Q: The target is a DUF4097 domain-containing protein from Eggerthellaceae: MRRCTAVCAAASLERFVLEAASGEYGIDGADAILCEKMELDVASGSVSVSQMSVIDLELSLASGNVAYEGSVAKTLRIDQASGEFRLGQCSPAPETIAGSLASGHIILELPADTALKANVNKTSGNFTNDFAESAGDSSQPCDLSFDIISGNLEVLGVE

The starting minibinder is: MKIEIKIKMKRRNNKYPDLEITFEIKDNDKKKEIDIILDDDDDGYKVEVELEDDKGNKLKLIITITKLDDGEIPVFITIIKLN

In silico complex, binder last:
């Protein structure tokens, strides 16, 4: 499978870093904003991101709520101690999703035609996965690797 | 050539956040810093910043801080490619 070269040639921003100690924040990307790496470090509060196209997204969430609606082309990494994270409007699915969930809730909405390969280690809590185990190597592959100490990880197929 | 934006938000007291915004343009160690502080009487704050690298690539950041009736003070950041 080949990635579109426009992703590399159209990059407007190499790195966007938000450190949110508390409060409510919204980040909106306008037309053609492509970012190579976005880092969200949230101690508490609410952060919503919309209309961003990033290659690599890295989230550190101690508490609070983060909603990301946009593309993540290659790597999504989530280190979550508590709170809620939601990924939406992400098409295609990231090539790799990796992270840890100590408590709280993660909701990943991925395109229904994603070929998900999930490797989840769970001490407690729940892992809900809409995607059947796939042996195929076509369509949109996505490798998911998570450590769950407690809390809920939900991976949902959406149209 | 690359543009890097770092946004760091700090709370100065329990009423309003201290908003420390650091813009960093890599290539010539050029750095811009904007501090935004809201007093009790302010309804909000809006700032627009244009960034340009050595090759003429331009971005605009629009930062809007709105004081809502329920005491919340949301911070919105819009990123726009200008060319």
């Amino acid at each position: 499978m080949r990635r579109c070269t426009a992703v590399c040639a159209a990059a407007s921003l190499e790195r966007f870093v938000l450190e949110a100690a508390s409060g409510e924040y919204g980040i909106d990307g306008a037309d053609a904003i492509l970012c190579e790496k976005m880092e969200l470090d949230v101690a508490s509060g609410s952060v919503s991101v919309s209309q961003m196209s990033v290659i690599d997204l890295e989230l550190s969430l101690a508490s609070g709520n983060v909603a990301y609606e946009g593309s993540v082309a290659k790597t999504l990494r989530i280190d979550q101690a508590s709170g809620e994270f939601r990924l939406g409007q992400c098409s295609p699915a990231p090539e790799t999703i990796a992270g840890s969930l100590a408590s709280g809730h993660i909701i990943l909405e991925l395109p229904a035609d994603t070929a998900l390969k999930a490797n989840v280690n769970k001490t407690s809590g729940n892992f809900t996965n809409d995607f059947a185990e796939s042996a195929g190597d076509s369509s949109q592959p996505c490798d998911l690797s998570f450590d769950i100490i407690s809390g809920n990880l939900e991976v949902l197929g959406v149209e | 050539m690359k543009i890097e934006i770092k946004i760091k938000m700090k709370r100065r007291n329990n009423k309003y956040p201290d908003l420390e915004i650091t813009f960093e343009i890599k290539d010539n160690d050029k750095k811009k810093e904007i501090d935004i502080i809201l007093d009790d009487d302010d309804d909000g704050y809006k700032v627009e910043v244009e960034l340009e690298d050595d090759k003429g690539n331009k971005l605009k950041l629009i930062i809007t801080i709105t004081k809502l009736d329920d005491g919340e003070i949301p911070v919105f950041i819009t990123i726009i490619k200008l060319n």

Every structure and binding outcome discussed here is computed, not measured.

What happens when the binder gets I to H at position 7, M to I at position 9 and I to T at position 80?

A: The mutant is predicted to bind worse, so the starting design remains the baseline. In the binder's first strand, I7 rests against target F16 and L18 and forms backbone hydrogen bonds with V17 and E19. Histidine trades these for target Y25, which position 9 stops touching. Lost strand pairing may be responsible, though no mutation is isolated.

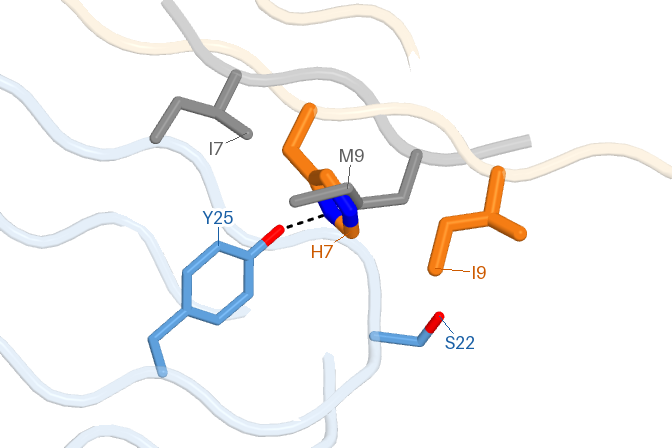
I to H at position 7 and M to I at position 9 near target S22 and Y25, with old side chains gray, new ones orange and target residues blue. The close-ups each come from a single predicted structure, whose polar contacts are dashed; the text follows the consensus of the predictions, so the two can differ.

Q: What about K to E at position 31, L to F at position 38, E to D at position 72 and I to K at position 80?

A: Predicted binding is essentially unchanged, and none is kept. Binder positions 31 and 38 lack steady target contacts, 72 still places a negative charge near target E24, and 80 still only grazes target A30 and I33.

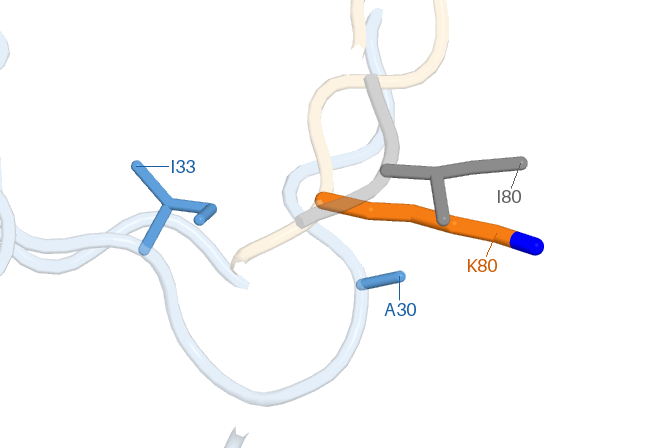
I to K at position 80, with target A30 and I33.

Q: And K to G at position 2, M to V at position 9, N to P at position 14 and K to R at position 81?

A: This mutant outperforms in silico and becomes the baseline. Binder G2 makes a backbone hydrogen bond to target E14, where lysine only packed. Binder V9 retains contact with target Y25 and adds a backbone bond to E19. Valine favors strands and may extend the pairing, but the credit belongs to the set.

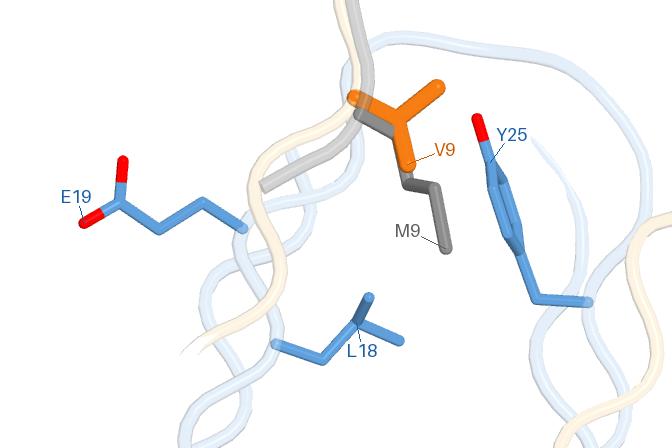
M to V at position 9, with target L18, E19 and Y25.

Q: What does I to Y at position 3 do?

A: Predicted binding is sharply reduced, so isoleucine stays. Just before the first strand, binder I3 lies against target L13 and pairs with the backbone of E14 and R15. Tyrosine loses all of this and the binder shifts, suggesting that the ring fits poorly.

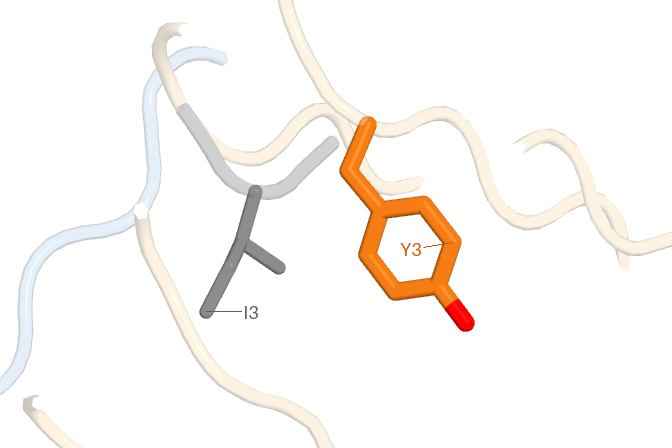
I to Y at position 3, with no target residue close enough to draw.

Q: How about E to Q at position 4, V to P at position 9 and L to D at position 59?

A: The mutant is far less likely to bind, by the model, and is dropped. It cannot be placed reliably, so any explanation is tentative. Proline lacks an amide hydrogen and could disrupt pairing with target E19, while aspartate puts a charge where binder L59 meets target S12 and L13.

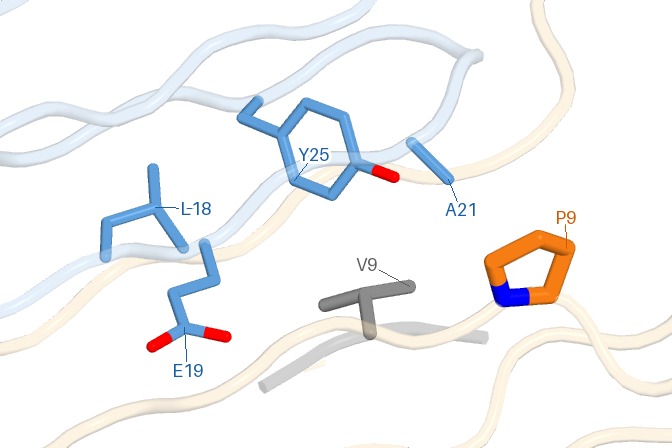
V to P at position 9, overlaid on the baseline pose with target L18, E19, A21 and Y25.

Q: And I to Y at position 7?

A: It is predicted to bind much worse, and the baseline stands. Like histidine, tyrosine contacts target Y25 and gives up both the F16 and L18 packing and the backbone bonds. This site seems to prefer a branched aliphatic side chain to a polar ring.

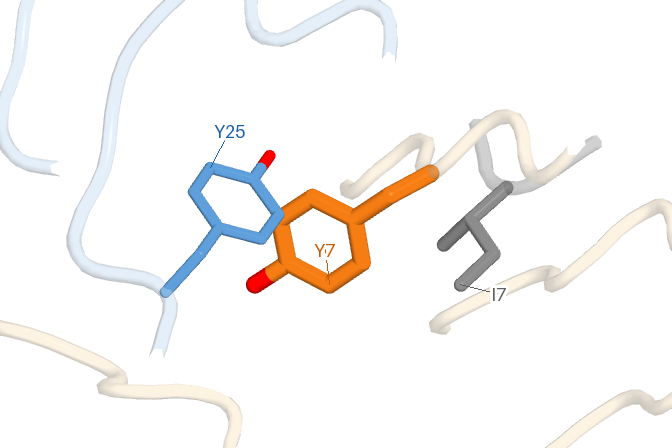
I to Y at position 7, with target Y25.

Q: What if I to Y at position 7 comes with R to Q at position 11 and I to L at position 79?

A: The combination badly underperforms in silico and is discarded. Binder Y7 reaches target L18 and Y25 but again lacks the backbone bonds, and Q11 loses arginine's hydrogen bond to target S22. Binder L79 preserves isoleucine's contacts and adds target M52, so tyrosine is the likeliest cause.

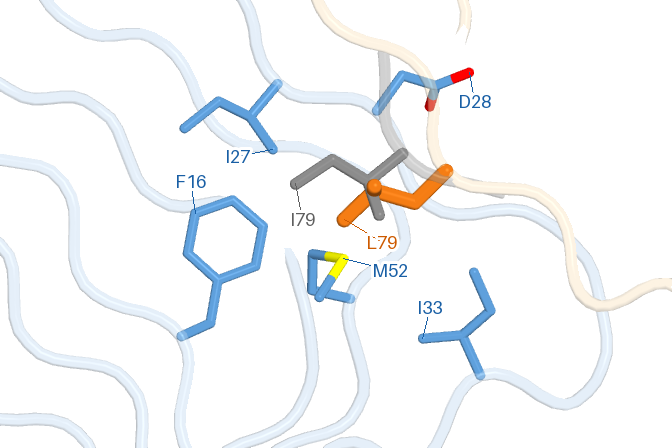
I to L at position 79, with target F16, I27, D28, I33 and M52.

Q: What about G to Y at position 2, E to Y at position 4, F to Y at position 76 and I to Y at position 77?

A: These are predicted to diminish binding greatly and are not kept. No dependable arrangement emerges. In the baseline's sixth strand, I77 nestles against target F16 and I27 and pairs with G26 and D28. Tyrosine might crowd that site, but any of the mutations could contribute.

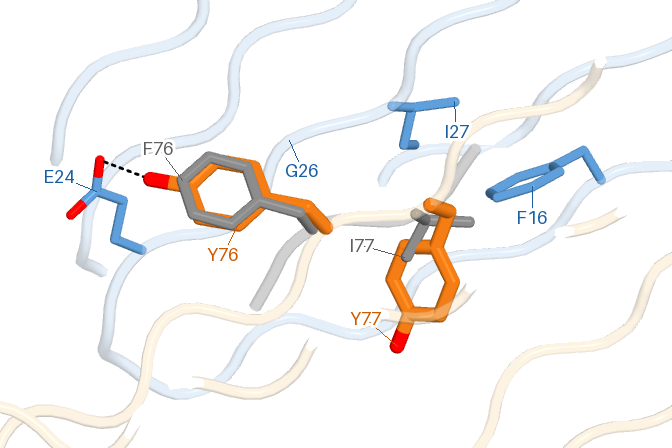
I to Y at position 77 and F to Y at position 76, with target F16, E24, G26 and I27.

Q: And G to K at position 2, D to K at position 35, I to K at position 37 and R to K at position 81?

A: Predicted binding is reduced, leaving the baseline in place. Binder K81 gains a hydrogen bond to the backbone of target A10, but position 2 loses its bond to target E14, and binder I3 its bond to target R15. Looser pairing there may outweigh the gain. Positions 35 and 37 remain off the interface.

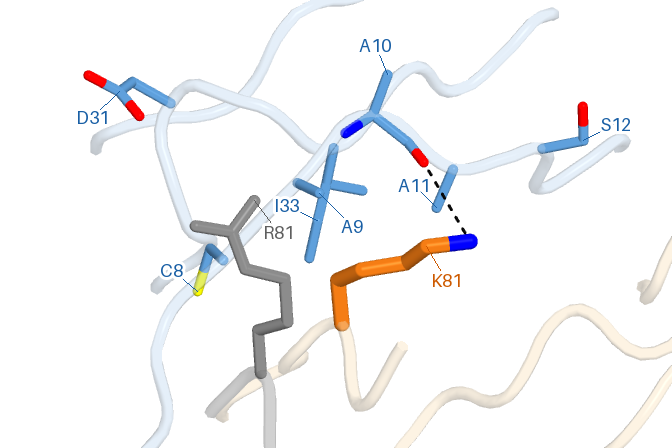
R to K at position 81, with target residues including A10, S12, D31 and I33.

Q: What does F to L at position 23 do?

A: The mutant is predicted to bind better and becomes the baseline. Neither side chain, in the binder's second strand, steadily touches the target, and binder R11 loses its hydrogen bond to target S22. The contacts do not explain the gain.

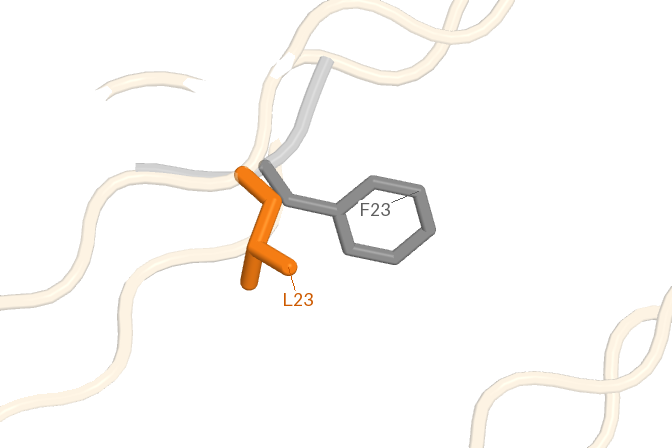
F to L at position 23, with no target residue near enough to show.

Q: And I to V at position 73?

A: It performs about equally in silico, and isoleucine stays. Either side chain in this binder loop merely brushes target E24.

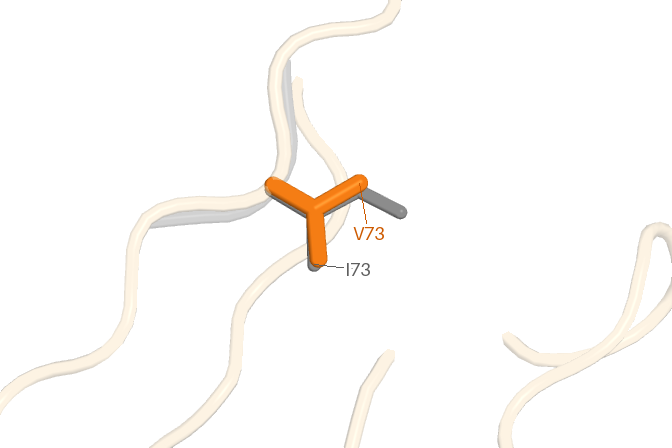
I to V at position 73, with no target residue in drawing range.

Q: How about L to Y at position 59, I to L at position 79 and I to F at position 80?

A: By the model, this mutant is less likely to bind, so it is set aside. The binder shifts, and position 59, in its fifth strand, leaves target S12 and L13 for I33. Binder L79 keeps target F16 but loses I33, and F80 only skims target A30, where isoleucine packed. Added bulk may explain the displacement.

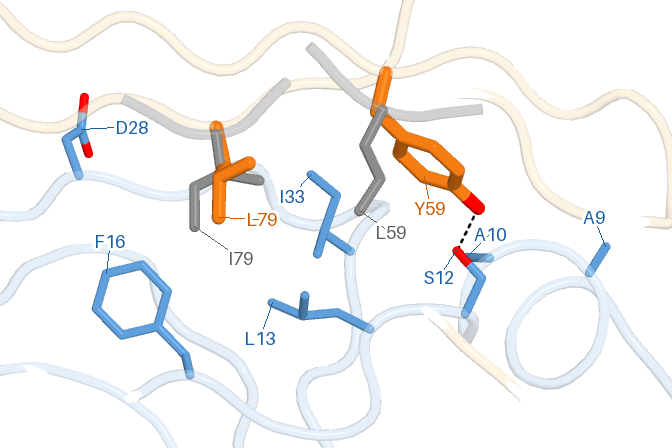
I to L at position 79 and L to Y at position 59, with target residues including S12, L13, F16 and I33.

Q: What about E to D at position 4?

A: Predicted binding is about the same, so glutamate remains. Aspartate still lies against target R15 and avoids the like charge of target E14, though binder E72 now approaches the acidic target E24.

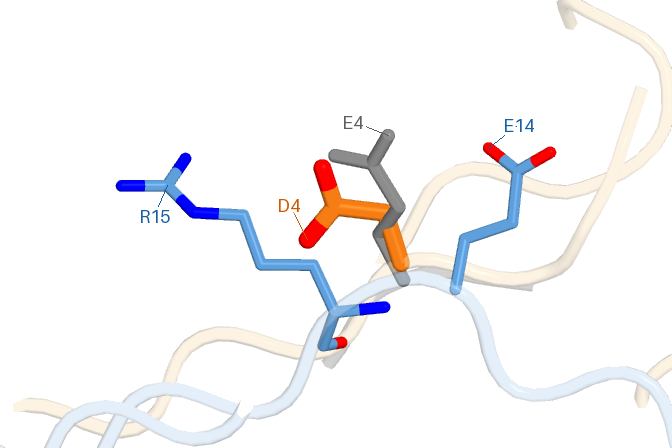
E to D at position 4, with target E14 and R15.

Q: And D to E at position 18, D to K at position 35 and K to R at position 67?

A: Together they are predicted to boost binding, and they join the baseline. None has a steady target contact before or after, leaving the improvement unexplained.

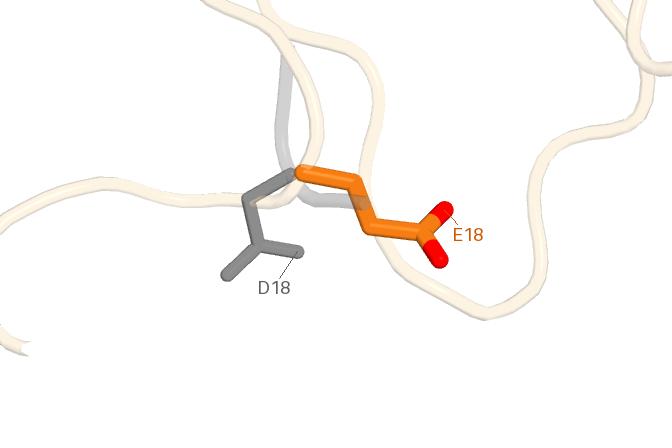
D to E at position 18, with no target residue close enough to appear.

Q: What about D to T at position 53, N to L at position 57, L to W at position 59 and P to K at position 74?

A: The mutant is predicted to bind far worse and is dropped. Binder T53 meets target A10 and A11, W59 meets target L13 and I33, and K74 meets target E24. However, the binder shifts and its R11 loses hydrogen bonds to target S22 and Y25. A large ring at 59 again accompanies displacement, though its effect is not isolated.

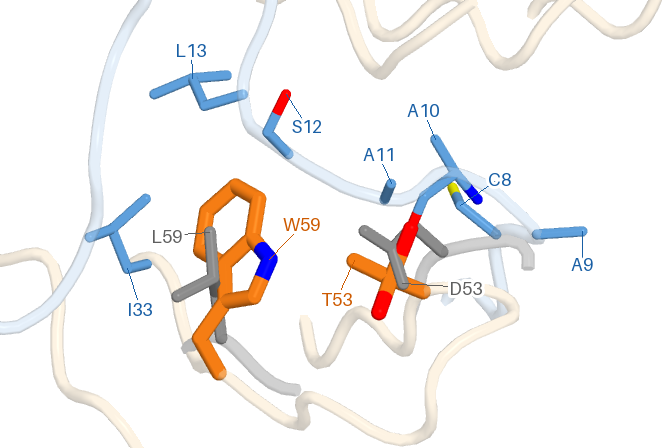
L to W at position 59 and D to T at position 53, with target residues including A10, A11, L13 and I33.

Q: Which design is best overall?

A: The current baseline, predicted to bind far better than the start: MGIEIKIKVKRRNPKYPELEITLEIKDNDKKKEIKIILDDDDDGYKVEVELEDDKGNKLKLIITITRLDDGEIPVFITIIRLN

It carries the new residues G2, V9, P14, E18, L23, K35, R67 and R81, and its interface is modelled with confidence.

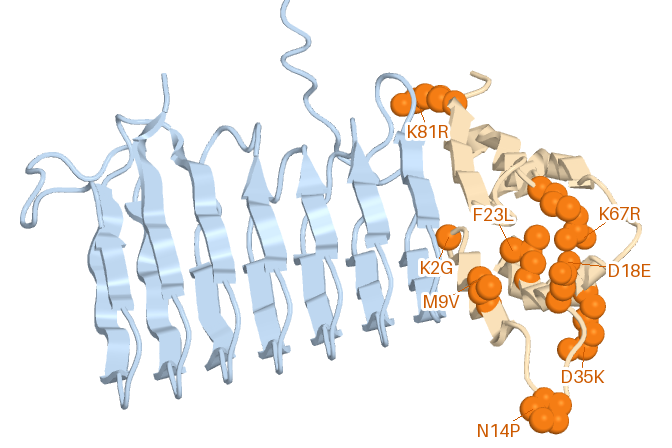
The final complex, with the target pale blue, the binder pale orange and side chains that differ from the start as orange spheres.

Q: What does this target want from a binder?

A: The predictions favor two paired stretches of backbone: binder positions 3, 5, 7 and 9 along target E14 to E19, and 75, 77 and 79 along target E24 to A30. Branched hydrophobic side chains suit both, with isoleucines at 3, 5, 7, 77 and 79 covering target L13, F16, L18, I27 and I33, and valines at 9 and 75 meeting target Y25. Around them, the favored design has glycine at 2 bonding to target E14, arginine at 11 reaching target S22 and Y25, and leucine at 59 against target S12 and L13.

The predictions tolerate conservative changes at 4, 72 and 73 but clearly disfavor tyrosine at 3 or 7. Less certainly, because these come in combination with other mutations, they argue against histidine at 7, proline at 9, tyrosine at 77, and aspartate or large rings at 59.